Nanobody mutations against a bacterial cation diffusion facilitator family transporter

Target sequence: KLIASSGAALMDVSLPEEDRRQIEGFMRGCCGAEVKFHAIRTREAGSRRFVDFHMLVPGEWTVRHGHDVMEDLIDAMLAKWPDLRVMGHLEPADDPRSYEDLDV

Starting nanobody, numbered sequentially along the chain: DVQLVESGGGLVQPGGSLRLSCAASESLANLNLMAWYRQGPGEQRELVAVILRDGDTAYADSVKGRFTISRDNAKNMVYLLMSNLRPEDTAVYYCNRGRRGPWGQGTQVTVSS

Computed backbone of the complex, before any changes:
């Protein structure tokens, strides 16, 4: 279970399993196989639903290309669920230093 | 490298209908997300509708209930059926695989009485 990075008013309350499955499935359906997701976190607070995710992309992609892919995903998610608040974090999937917790 | 060609635009009266077509140069079966965008005069390009390879869809609030996106992977076609058109739908419509360039020439839709 993922914990929201923005700090929730409710302790670690994620969306219901069906909602999470729908959101995650949609996200993976929007992106090609070269894109992976890490630390997808969902939560509810008041009338809003929050999704925070780390998007892992090939390291050879330019920052512009990765950003555009991430923005395409977020745009689609907001069209599908206008009540969502979405935060994405872009990371290079094939940089071993990302997995060794070292500064770049 | 996928090339996309939009067609089907035109001049219609409010309340009318149009179907836009997007022909792809390569198999759509290998593309996950296909989308229609539009850009009105002096405006930024905005997302109108999305369709995934499995047929799941999403729509901008401004077009929900009036527009329908569909895809025919066997024919390498994506469609946008527009109904109950309004003057604010006037724009150049583009088909793309997200906002990632390059963009085609688009197809002009003009809704005017």
């Amino acid at each position: 279970k993922l914990i929201a990075s923005s700090g929730a008013a409710l302790m670690d309350v994620s969306l219901p399993e069906e909602d999470r499955r729908q959101i995650e499935g949609f996200m993976r359906g929007c992106c090609g196989a070269e894109v992976k997701f890490h630390a997808i976190r969902t939560r509810e607070a008041g009338s809003r639903r929050f999704v925070d995710f780390h998007m892992l992309v090939p390291g050879e992609w330019t920052v512009r290309h990765g950003h555009d892919v991430m923005e395409d995903l977020i745009d689609a998610m907001l069209a599908k669920w206008p009540d969502l608040r979405v935060m994405g974090h872009l990371e290079p999937a094939d940089d071993p230093r990302s997995y060794e917790d070292l500064d770049v | 490298d996928v090339q996309l060609v939009e067609s089907g635009g035109g001049l219609v009266q409010p309340g009318g209908s149009l179907r836009l077509s997007c022909a792809a140069s390569e198999s759509l079966a290998n593309l996950n997300l296909m989308a229609w965008y539009r850009q009105g005069p002096g405006e930024q390009r905005e997302l109108v509708a999305v369709i995934l390879r499995d047929g799941d869809t999403a729509y901008a609030d401004s077009v929900k209930g009036r527009f329908t996106i569909s895809r025919d992977n066997a024919k390498n076609m994506v469609y946008l059926l527009m109904s109950n058109l309004r003057p604010e739908d006037t724009a150049v419509y583009y088909c793309n695989r997200g906002r990632r360039g390059p963009w085609g020439q688009g197809t002009q839709v003009t809704v005017s009485s």

All structures and outcomes here are model predictions, not experimental measurements.

What does N32D, in the binder's CDR1, do to the starting design?

Result: Predicted affinity decreases. N32 rests against the target's loop residue C31, whereas D32 meets neighbouring G32 and hydrogen bonds to its backbone. Elsewhere, the binder's D56 leaves target F26, and its R99 and R100 lose salt bridges to target D75 and D72. These losses may outweigh the new bond. The starting design remains the current lead.

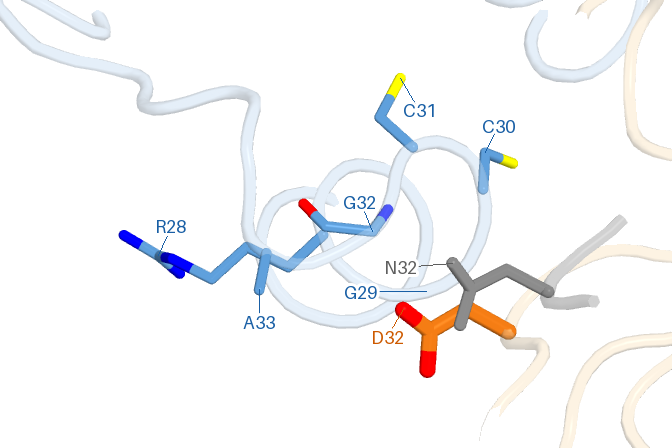
N32D beside target C31 and G32, with the old side chain gray, the new one orange and target residues blue. Here and below, any dashes link polar atoms that lie close in one sampled model; the text follows the consensus of the predictions, so the two can differ.

How does D56G, in CDR2, compare with the current lead?

Result: This candidate is far less likely to bind, by the model, and is dropped. D56 lies against target F26 and forms a salt bridge with target K80. Glycine can supply neither contact and makes the backbone more flexible, which may explain why the model cannot place this binder reliably.

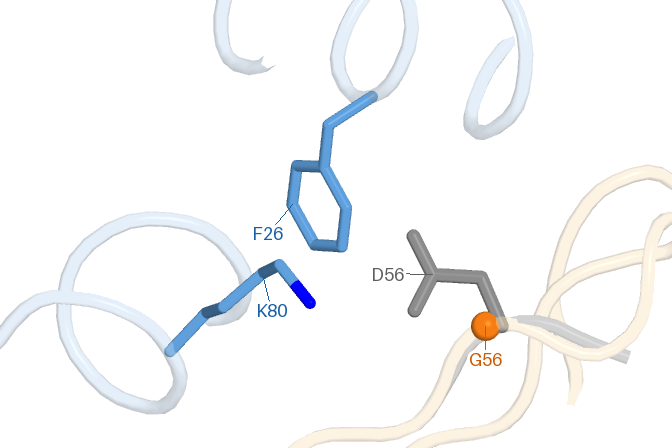
D56G with target F26 and K80.

What follows from R99K, in CDR3?

Result: The modelled interaction gets stronger, and this candidate becomes the current lead. Like arginine, lysine makes a backbone hydrogen bond with target D72 and a salt bridge with target D75. Positive charge suits this acidic helix, but the unchanged contacts do not explain the preference for lysine.

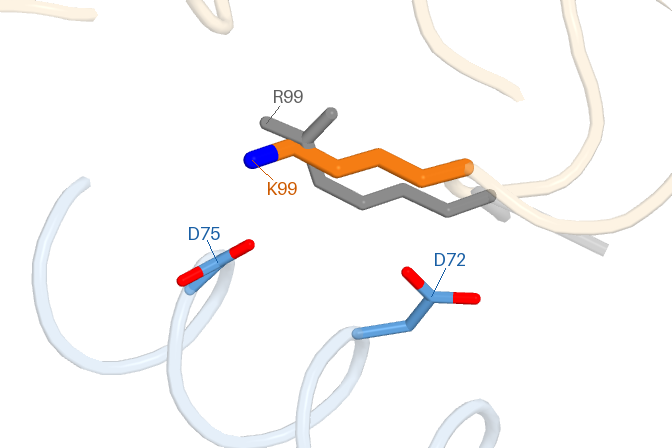
R99K with target D72 and D75.

What happens when Y59H in CDR2 is paired with R97P in CDR3?

Result: The pair is predicted to diminish binding sharply and is discarded. Binder position 59 only grazes target A79 as either residue, while proline gives up R97's faint contact with target D72. The binder's K99 loses its salt bridge to target D75, although its N32, L47 and K64 gain contacts. Proline may distort the base of CDR3, but neither mutation is tested alone.

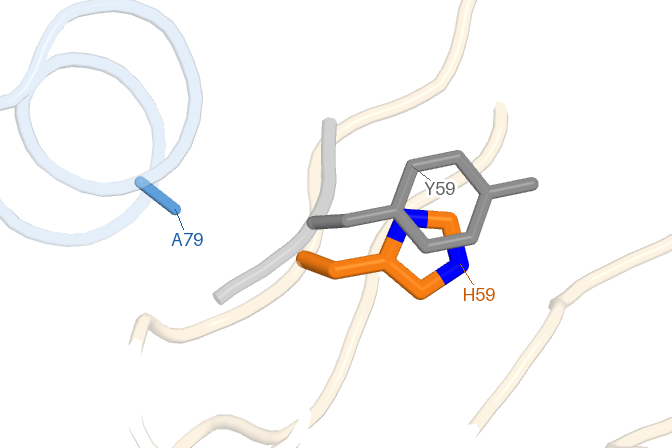
Y59H with target A79.

How does the binder fare with N32I, in CDR1?

Result: It is a much poorer predicted binder, so N32 stays. Isoleucine trades the contact with target C31 for C30, D72 and L73, and the nanobody shifts. Binder L33, L47 and V50 lose their respective target partners C30, D75 and A76, though some new contacts form. The hydrophobic side chain seems to favor a different, less suitable seating.

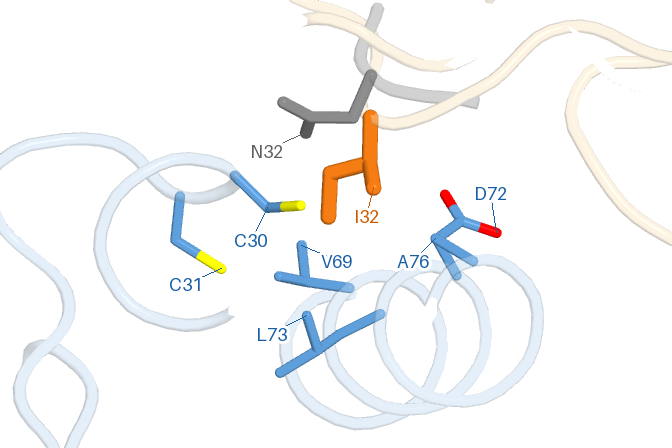
N32I in superimposed designs, with target C30, C31, D72 and L73.

What is the effect of L52F, in CDR2?

Result: Predicted affinity falls steeply, and the current lead stands. L52 nestles against F26, G29 and C30 on a target helix. With phenylalanine, the model finds no dependable binding arrangement. The ring is hydrophobic too, but is probably too bulky for this spot.

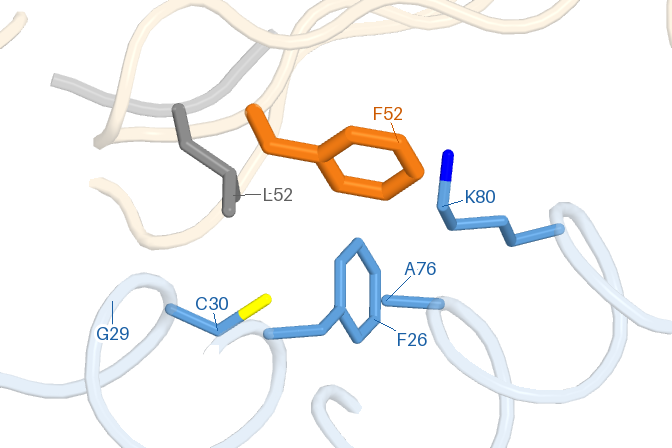
L52F with target F26, G29 and C30.

How do L52I and A58Q, both in CDR2, perform together?

Result: The modelled interaction gets much weaker, and the pair is set aside. The nanobody docks differently, with I52 keeping target F26 but exchanging G29 and C30 for A79 and K80. Where A58 fitted against target A79 and K80, Q58 hydrogen bonds to the A79 backbone. Glutamine may need more room than is available, though this candidate cannot separate the two mutations.

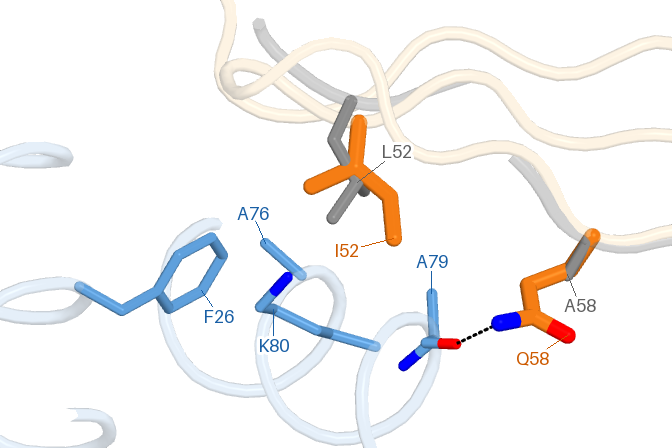
L52I and A58Q in superimposed designs, with target F26, A79 and K80.

What does L33Y, in CDR1, do to the current lead?

Result: It is predicted to boost binding and is carried forward alongside R99K. Leucine touches target C30. Tyrosine keeps that contact, extends to target D72 and A76, and hydrogen bonds to the D72 backbone. A ring with a polar tip appears well suited to spanning the two helices. Binder V50 loosens from target A76, while binder K64 gains a hydrogen bond to the target's A79 backbone and K99 a salt bridge to target E71.

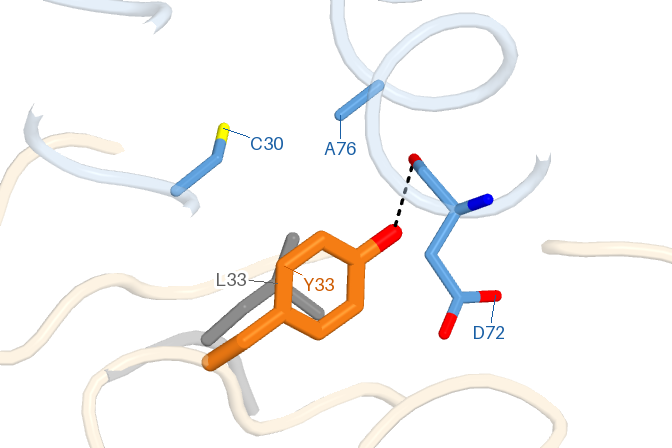
L33Y with target C30, D72 and A76.

What happens with L52I alone, in CDR2?

Result: Predicted affinity is about the same, so the current lead is kept. Isoleucine, the same size as leucine, covers the same target residues, F26, G29 and C30. Binder N32 and V50 settle against target C31 and A76, while K99 loses its bridge to target E71. This tolerance casts suspicion on A58Q in the earlier pair, although that candidate lacked Y33.

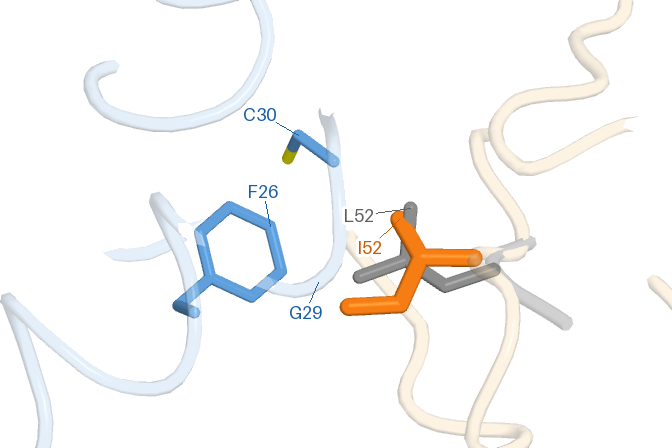
L52I with target F26, G29 and C30.

How does N32S, in CDR1, compare?

Result: By the model, this candidate is less likely to bind, and it is not kept. In the current lead, N32 hydrogen bonds to the backbone of target C31. The shorter serine only brushes target G29 through G32. Taken with the aspartate and isoleucine results, this suggests that the site favors asparagine's combination of reach, polarity and neutrality.

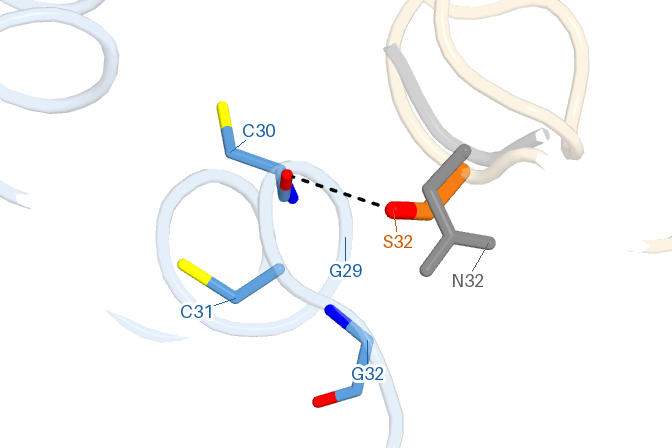
N32S with target G29, C30, C31 and G32.

What follows from Y33W, in CDR1?

Result: The candidate is a far poorer predicted binder, and Y33 stays. Tryptophan still touches target C30 and D72, but loses A76 and hydrogen bonds to the backbone of C30 instead of D72. Target F26 also switches partners, from binder D56 to A58. Tyrosine's advantage over both leucine and tryptophan probably lies in its shape and hydroxyl, not in size alone.

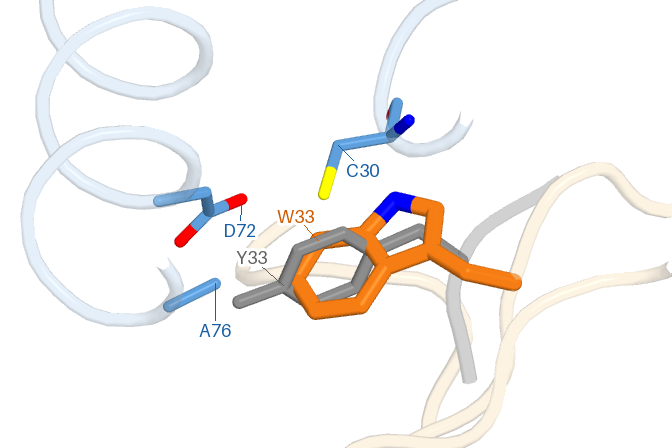
Y33W with target C30, D72 and A76.

What is the effect of A58V, in CDR2?

Result: Valine is predicted to diminish binding greatly and is not adopted. The alanine methyl sits against target A79 and K80, and with valine the model cannot settle on a placement for the binder. As the glutamine candidate also suggests, there seems to be little room for a larger side chain.

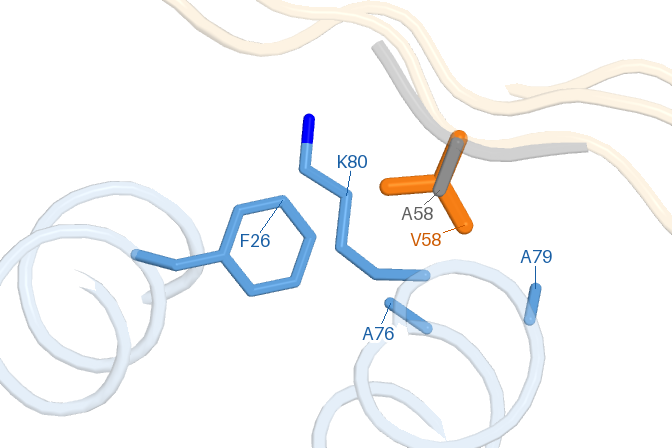
A58V in superimposed designs, with target A76, A79 and K80.

How do N32D in CDR1 and T57H in CDR2 perform together?

Result: Predicted affinity decreases markedly, leaving the current lead in place. D32 loses asparagine's hydrogen bond to target C31 and merely skims G29, C31 and G32. H57 retains threonine's backbone hydrogen bond with target K80, a bond that needs no particular side chain. N32D was unfavorable in the starting design and plausibly contributes here, but the share due to T57H is unknown.

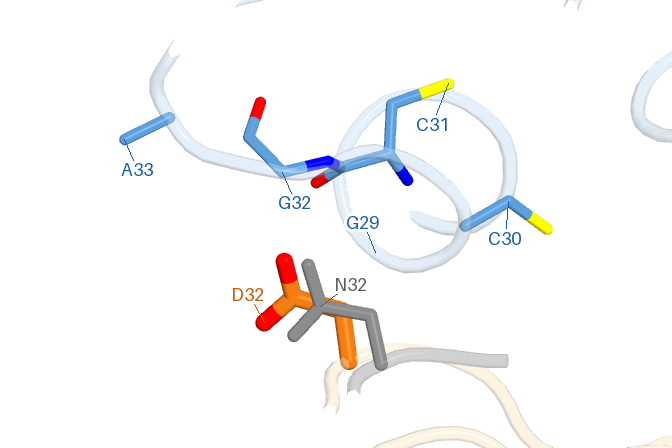
N32D with target G29, C31 and G32.

How does the binder fare with V50E, in CDR2?

Result: The modelled interaction becomes far weaker, so V50 is retained. Valine lies lightly against target A76. Glutamate reaches target K80 and forms a salt bridge, and the nanobody shifts. Binder Y33 leaves target D72 for F26, losing its hydrogen bond, and framework L47 leaves target D75. Even with another new bridge, from binder R97 to target D72, the charge pairs apparently cannot repay the disturbed fit.

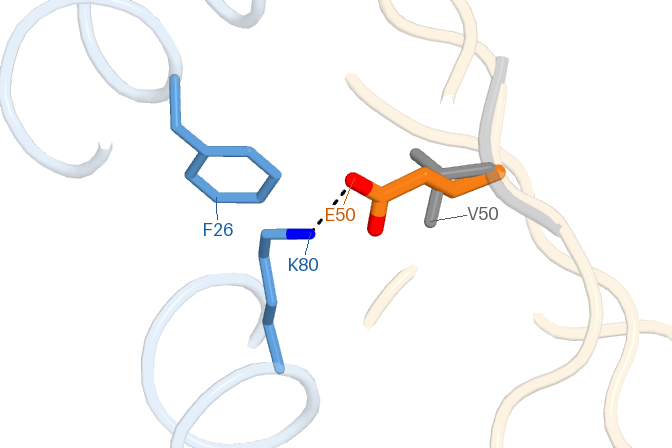
V50E in superimposed designs, with target F26 and K80.

What does R97K, in CDR3, do to the current lead?

Result: Predicted binding is essentially unchanged, and the mutation is not carried forward. Both side chains are positive and make only glancing contact with target D72, so the exchange probably alters little at the interface.

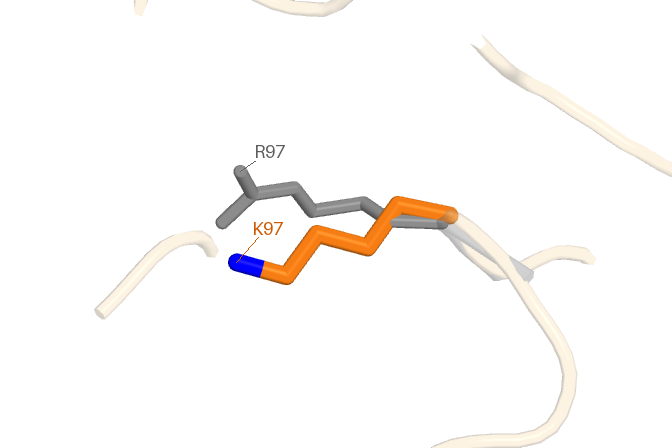
R97K, with no target residue close enough to be drawn.

What happens when L52I in CDR2 is paired with G101E in CDR3?

Result: This candidate is a better predicted binder and becomes the current lead. I52 keeps leucine's contacts with target F26, G29 and C30, and binder position 101 has no lasting target contact as either residue. Binder N32 comes to rest against target C31, while K99 loses its salt bridges to target E71 and D75. Since L52I alone made little difference to the same lead, G101E seems to matter, by itself or in combination. The contacts do not explain the gain.

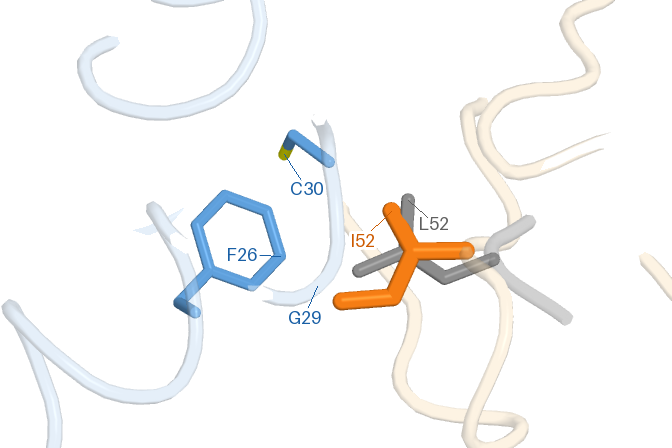
L52I with target F26, G29 and C30.

The best design overall carries L33Y, L52I, R99K and G101E. It is a far better predicted binder than the starting nanobody, and the model is confident in its interface.

Final sequence: DVQLVESGGGLVQPGGSLRLSCAASESLANLNYMAWYRQGPGEQRELVAVIIRDGDTAYADSVKGRFTISRDNAKNMVYLLMSNLRPEDTAVYYCNRGKREPWGQGTQVTVSS

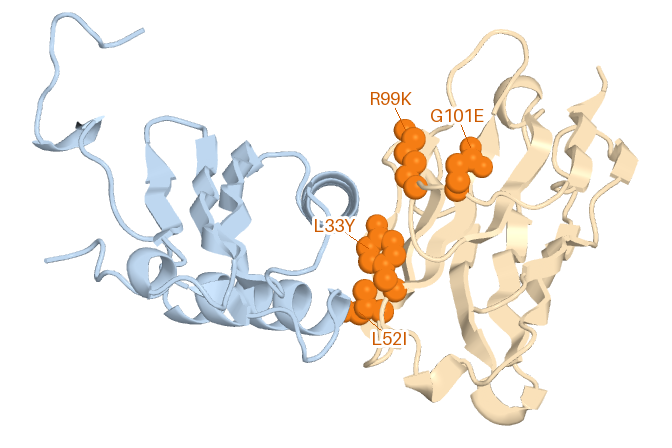
The whole final complex, with the target pale blue, the binder pale orange and side chains that differ from the start as orange spheres.

The predictions favor a binder that fits closely across the target's helices. In CDR1, they favor asparagine at 32 beside target C31, and tyrosine at 33 spanning target C30, D72 and A76. In CDR2, they favor valine at 50 against target A76, leucine or isoleucine at 52 on target F26, G29 and C30, aspartate at 56 facing target K80, and a small alanine at 58 against target A79 and K80. Binder T57 adds a backbone hydrogen bond, and framework L47 and K64 meet target D75 and A79.

In CDR3, the favored design sets K99 and R100 against the target's acidic D72, through a backbone hydrogen bond and a salt bridge respectively. Position 97 accepts arginine or lysine, and glutamate at 101 is favored in the company of I52.

The predictions argue against replacing the binder's N32, removing its D56 side chain, adding bulk beyond Y33, L52 or A58, or placing glutamate at 50. A new hydrogen bond or salt bridge is a poor trade in these models when it unsettles the surrounding fit.